# Designing a minibinder against a Chloroflexota retroviral aspartyl protease

The target is a retroviral aspartyl protease from a Chloroflexota bacterium.

Target sequence: METFTYPIEVADLNSLRSRGIEATVNTGVFFTIAPSALLRELAIERIGTRPLQLAEGRRLEMSIGHASVTIDGRSGITILAFGDDNEPLLLGEYTLIGLALTPDPVEHRFVSLEPLPLY

Starting binder: SNEEEYIRELKRGALERGIRGNQNFIELLEEDYDEIEEENDVGDPDVQEALQSIADDIAEAYAFIARLRAGIRQL

All structures and effects on binding described here are computed, and none has been tested experimentally.

## Variant 1

How does the starting binder respond to Leu10→Ala/Lys11→Pro/Ala14→Ser?

Prediction: A large loss. The original residues rest against target Asp104, Leu113 and Thr102, respectively, whereas the variant cannot be placed reliably. Proline may disrupt the binder's first helix, though its effect is not isolated.

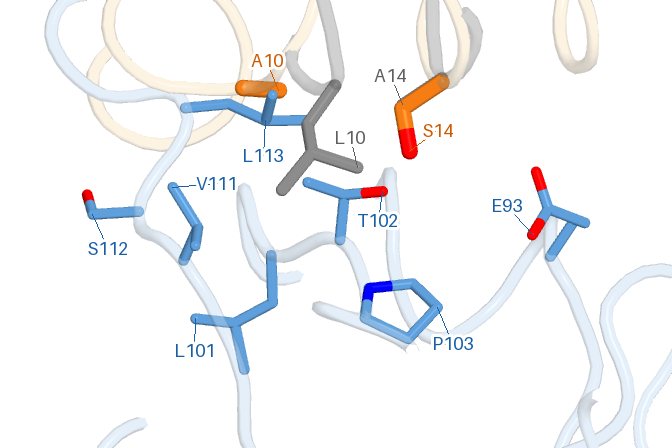
Leu10→Ala/Ala14→Ser overlaid on the earlier pose near target Thr102 and Leu113, with old side chains gray, new ones orange and target residues blue. Here and below, any dashes link polar atoms that lie close in one sampled model; the text goes by what most predictions agree on, which may be fewer bonds.

## Variant 2

What does Ile7→Arg/Phe25→Tyr do to the starting binder?

Prediction: A gain, making this the incumbent, or best design so far. Binder Tyr25 keeps phenylalanine's contact with target Phe31, adds Phe30 and Pro51, and hydrogen-bonds to Arg50. Binder Arg7 gives up contact with target Val111 and approaches the like-charged Arg109. Tyrosine, with both a ring and a polar tip, thus seems the likelier contributor.

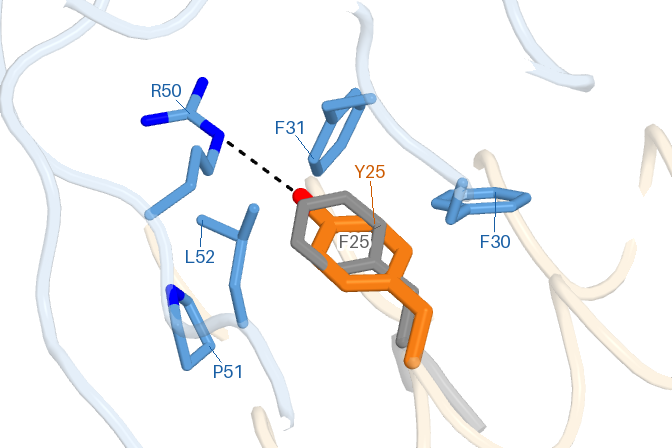
Phe25→Tyr beside target Phe30, Phe31, Arg50 and Pro51.

## Variant 3

What follows from Arg67→Lys/Gln74→Arg in the incumbent's second helix?

Prediction: Little difference, so the incumbent stays. Binder Lys67 still meets target Tyr119 but loses Pro117 and Leu118, including a backbone hydrogen bond, while position 74 keeps target Pro117. The lost contacts appear dispensable.

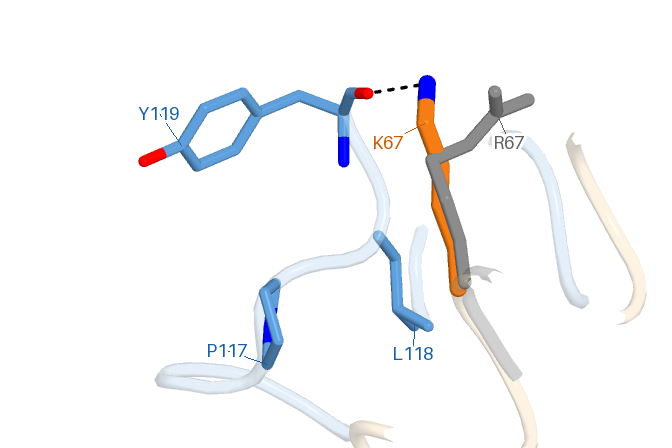
Arg67→Lys near target Pro117, Leu118 and Tyr119.

## Variant 4

How does Asn22→Leu/Tyr25→Met/Asp32→Val compare with the incumbent?

Prediction: It brings a loss. Binder Leu22 adds contact with target Tyr94, but Met25 retains only target Phe31, and Val32 cannot keep aspartate's salt bridge to target Arg59. Nonpolar side chains seem a poor exchange for polar bonds to the target's arginines.

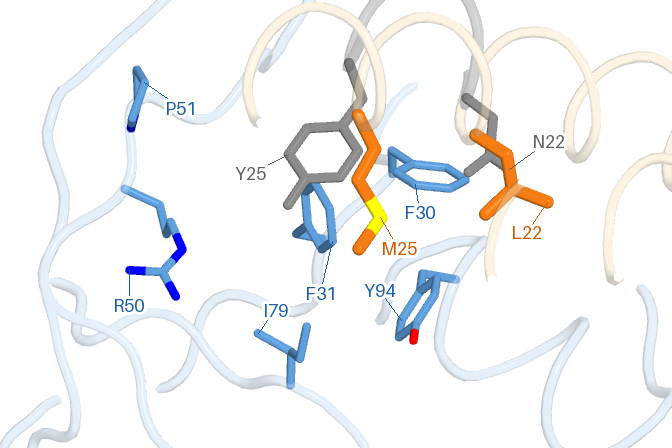
Asn22→Leu/Tyr25→Met among target Phe30, Phe31, Arg50 and Tyr94.

## Variant 5

What is the effect of Leu10→Val/Asp32→Glu?

Prediction: A loss. The shorter binder Val10 leaves target Asp104 and merely grazes Thr102, and binder Tyr6 loses its hold on that aspartate too. Binder Glu32 stays near the like-charged target Glu61 but no longer pairs with Arg59, suggesting that length matters as well as charge.

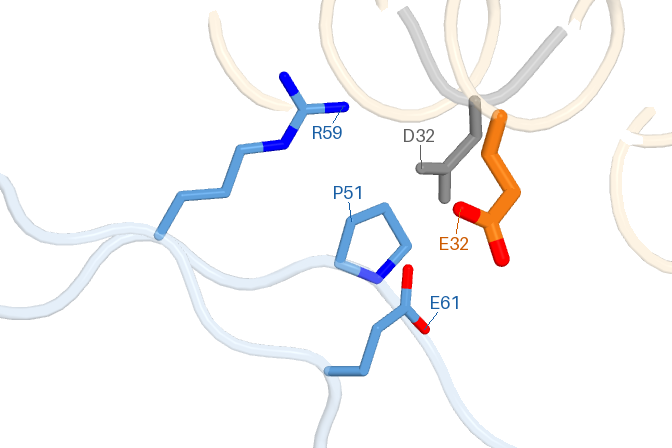
Asp32→Glu beside target Pro51, Arg59 and Glu61.

## Variant 6

How does the incumbent fare with Lys11→Pro/Glu31→Gln/Ala70→Phe?

Prediction: The loss is large. Binder Pro11 still touches target Leu113, and binder Phe70 settles against target Pro117, while position 31 trades its salt bridge with target Arg59 for a hydrogen bond. These modest shifts hardly explain the result. Proline, lacking the backbone NH a helix needs, is again a suspect.

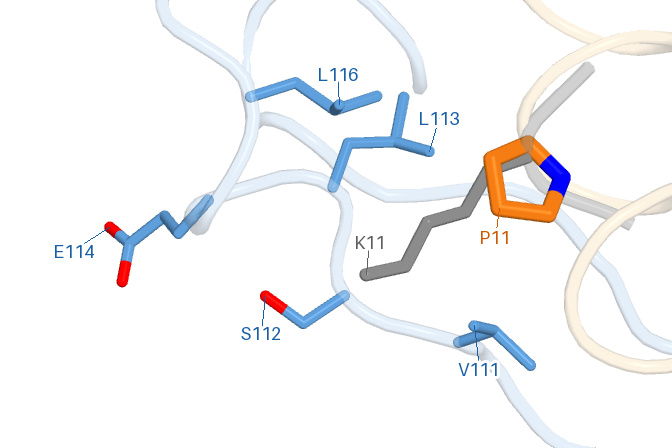
Lys11→Pro near target Ser112 and Leu113.

## Variant 7

What happens with Gly18→Glu/Leu28→Ser/Glu35→Pro?

Prediction: A large loss results. Binder Glu18 reaches target Phe30 and Ile97, putting a charge against nonpolar groups. Binder Ser28 keeps target Pro51 and a hydrogen bond to Arg59 but loses Leu52. Position 35 has no stable target contact before or after, yet proline could distort its helix. Any of these may contribute.

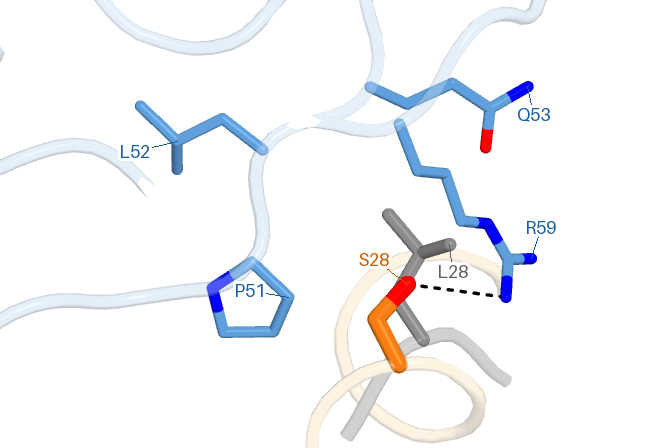
Leu28→Ser beside target Pro51, Leu52 and Arg59.

## Variant 8

Where does Tyr6→Arg/Asp32→Glu/Arg67→Gln leave the design?

Prediction: With a loss against the incumbent. Binder Arg6 replaces a hydrogen bond to target Asp104 with a salt bridge. However, binder Glu32 again forfeits the bridge to target Arg59, and Gln67 keeps only target Tyr119. The change at 32, shared with variant 5, is a plausible cause.

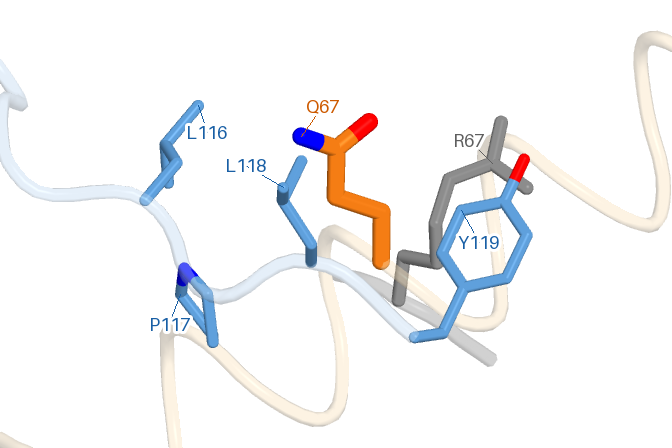
Arg67→Gln near target Pro117, Leu118 and Tyr119.

## Variant 9

What comes of Tyr6→Arg/Lys11→Gln/Arg67→Gln?

Prediction: A gain, and all three changes enter the incumbent. Binder Arg6 pairs with target Asp104 and touches Val106. Binder Gln11 keeps target Leu113 and adds a hydrogen bond to the Ser112 backbone. Binder Arg7 now bonds there too and meets target Val111, while Gln67 only brushes target Leu118. Comparison with variant 8 points to adding Gln11, keeping Asp32, or both.

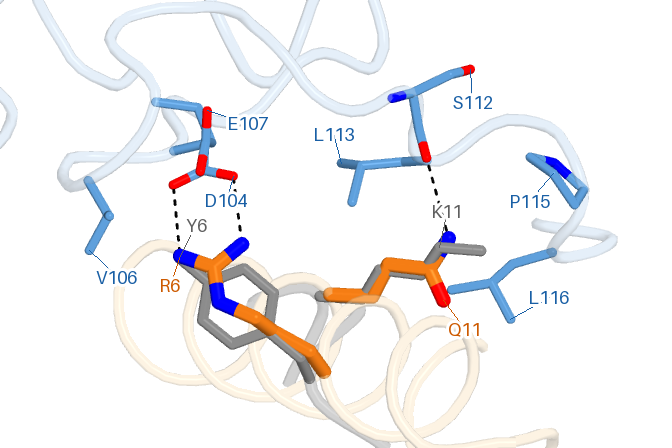
Tyr6→Arg/Lys11→Gln beside target Asp104, Val106, Ser112 and Leu113.

## Variant 10

How does this incumbent respond to Ala14→Leu/Arg17→Ala/Leu28→Ile?

Prediction: With a large loss. Binder Leu14 reaches beyond target Thr102 to Glu93, Ile97 and Leu113, but binder Ala17 surrenders the salt bridge to target Glu93 and the hydrogen bond to Thr102. Binder Ile28 swaps target Leu52 for Gln53 and loses the backbone hydrogen bond to Arg59. The added bulk apparently fails to compensate, or may itself crowd the site.

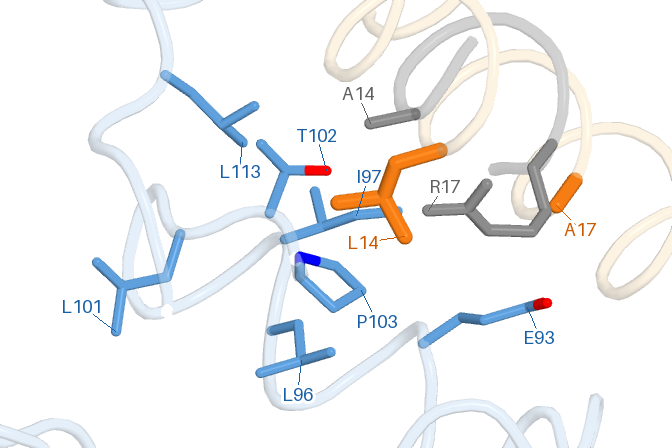
Ala14→Leu/Arg17→Ala near target Glu93, Ile97 and Thr102.

## Variant 11

What does Arg6→Lys/Arg17→Leu/Glu60→Trp do?

Prediction: It gives a large loss, with no dependable bound arrangement. Previously, binder Arg6 and Arg17 pair with target Asp104 and Glu93, and binder Glu60 skims target Tyr94. Lysine preserves its position's charge and leucine does not, so removing Arg17 is a reasonable but unproven explanation.

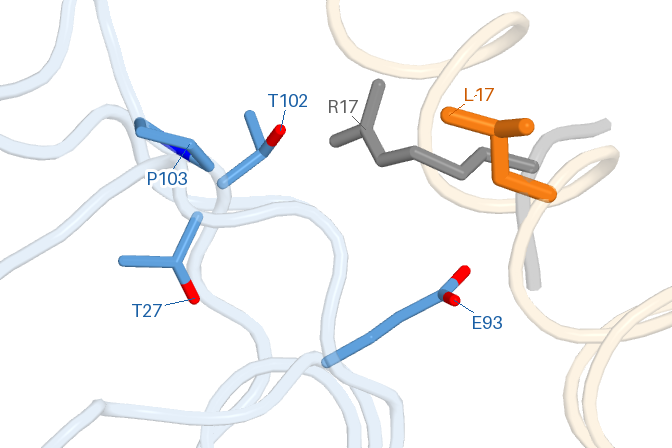
Arg17→Leu beside target Thr27, Glu93 and Thr102.

## Variant 12

How does Tyr25→His/Leu28→Gln/Asp32→Gln fare?

Prediction: A loss is expected. Binder His25 holds only target Phe31, and Gln28 loses target Leu52 and the backbone bond to Arg59. Binder Gln32 finds the backbone of target Thr49 but leaves Pro51 and Arg59. Together, these changes probably loosen the grip around target Pro51.

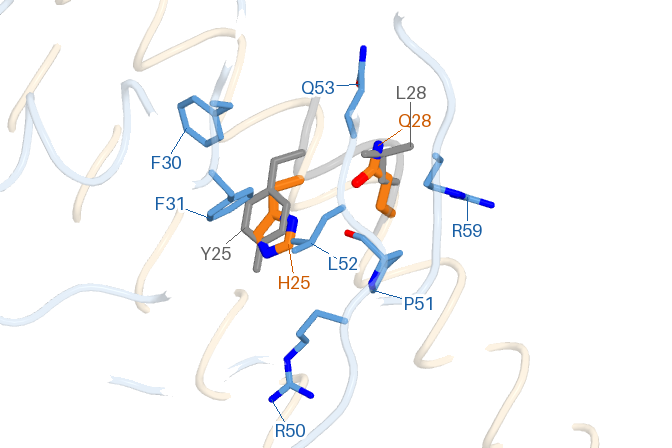
Tyr25→His/Leu28→Gln among target Phe31, Pro51, Leu52 and Arg59.

## Variant 13

What follows from Leu10→Phe/Leu29→Phe?

Prediction: A large loss. The binder's leucines lie against target Asp104 and Pro51, respectively, and with phenylalanines no trustworthy complex emerges. One or both rings may be too bulky, but there are no new contacts to confirm this.

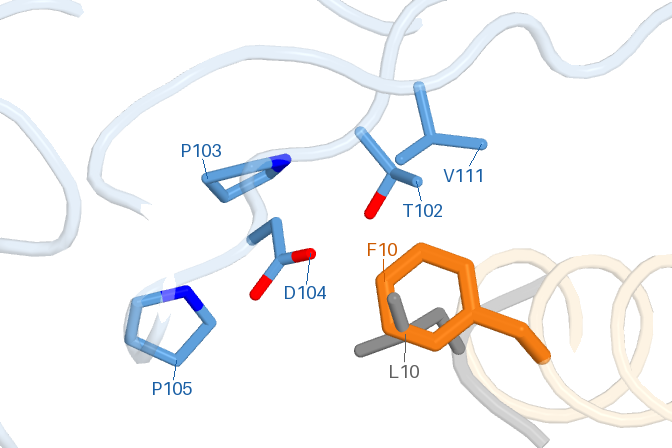
Leu10→Phe near target Thr102, Asp104 and Val111.

## Variant 14

What is the effect of Leu15→Val/Leu28→Phe?

Prediction: Another large loss. Binder position 15 only grazes target Leu116 with either side chain. Binder Phe28 trades target Leu52 for Gln53 and loses the backbone bond to Arg59, while binder Tyr25 and Arg17 lose their hydrogen bonds to target Arg50 and Thr102. The ring may push the helix out of place.

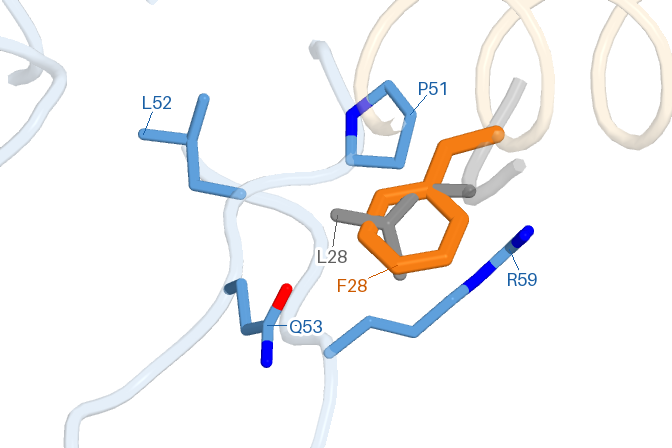
Leu28→Phe beside target Pro51, Leu52, Gln53 and Arg59.

## Variant 15

How does Arg6→Tyr/Asn22→Leu/Tyr25→Gln compare with the incumbent?

Prediction: Roughly a tie, and the incumbent is kept. Binder Tyr6 hydrogen-bonds to target Asp104 in place of the salt bridge, and Leu22 adds target Tyr94. Binder Gln25 preserves target Phe30, Phe31 and the hydrogen bond to Arg50, and also bonds to the Pro51 backbone. A ring at 25 thus seems optional when those interactions survive.

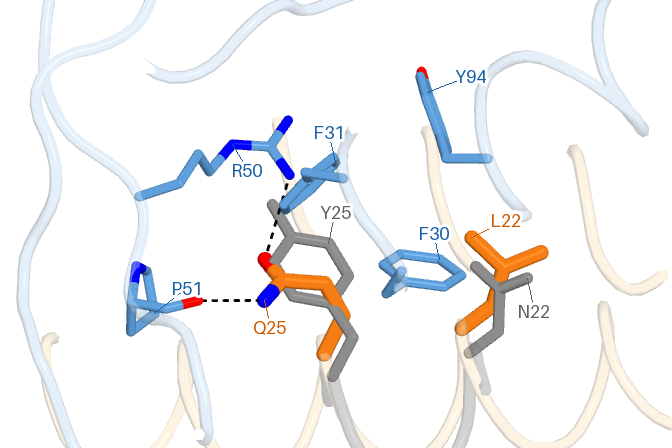
Asn22→Leu/Tyr25→Gln among target Phe30, Phe31, Arg50 and Tyr94.

## Variant 16

What happens with Tyr25→Phe/Leu29→Lys/Gln67→His?

Prediction: The design suffers a large loss. Binder Phe25 loses target Phe30 and the hydrogen bond to Arg50, while binder Lys29 leaves target Pro51 and brings positive charge near Arg50. Repulsion and the missing bond probably outweigh the closer contact of binder His67 with target Leu118.

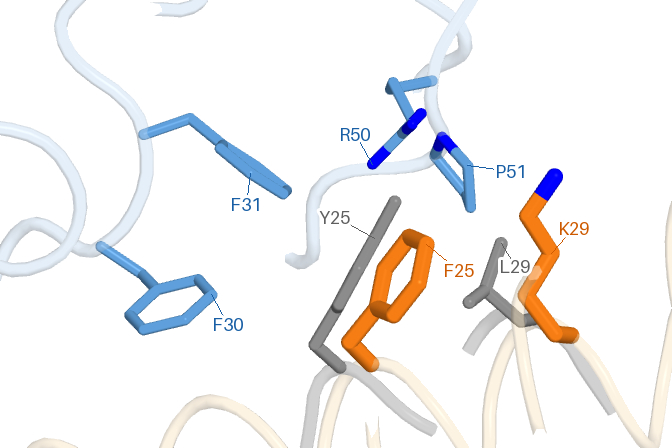
Tyr25→Phe/Leu29→Lys near target Phe31, Arg50 and Pro51.

## The final design and what the target wants

Variant 9 is the best overall, carrying Tyr6→Arg/Ile7→Arg/Lys11→Gln/Phe25→Tyr/Arg67→Gln for a large predicted gain over the start.

Final binder: SNEEERRRELQRGALERGIRGNQNYIELLEEDYDEIEEENDVGDPDVQEALQSIADDIAEAYAFIAQLRAGIRQL

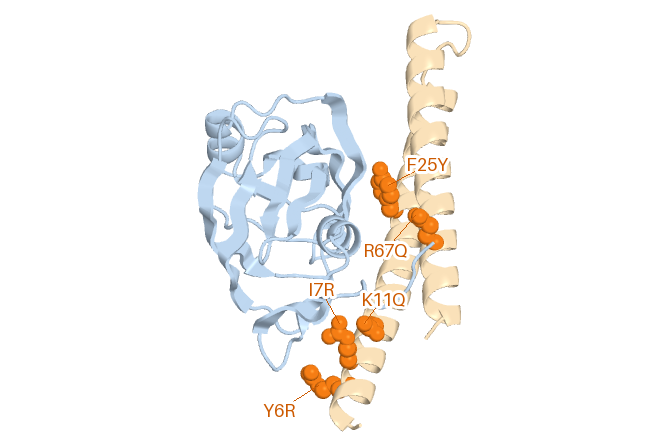
The final complex, with the target pale blue, the binder pale orange and side chains that differ from the start as orange spheres.

The predictions favor an interface carried mainly by the binder's first helix, although changes are always grouped, so individual roles are inferred. Toward its start, they favor Arg17 opposite target Glu93, arginine or tyrosine at 6 opposite target Asp104, leucine at 10, and hydrogen-bonding side chains at 7 and 11 for the backbone of target Ser112.

Farther along, they favor tyrosine, or perhaps glutamine, at 25 to cover target Phe30 and Phe31 while bonding to Arg50. Binder Leu28 and Leu29 suit target Pro51, and binder Glu31 and Asp32 complement target Arg59. Positions 67 and 74 in the second helix appear more tolerant.

The predictions argue against prolines in the binder's first helix, removing Arg17, replacing Asp32 even with glutamate, reshaping the leucines at 10, 28 and 29, and placing positive charge beside target Arg50.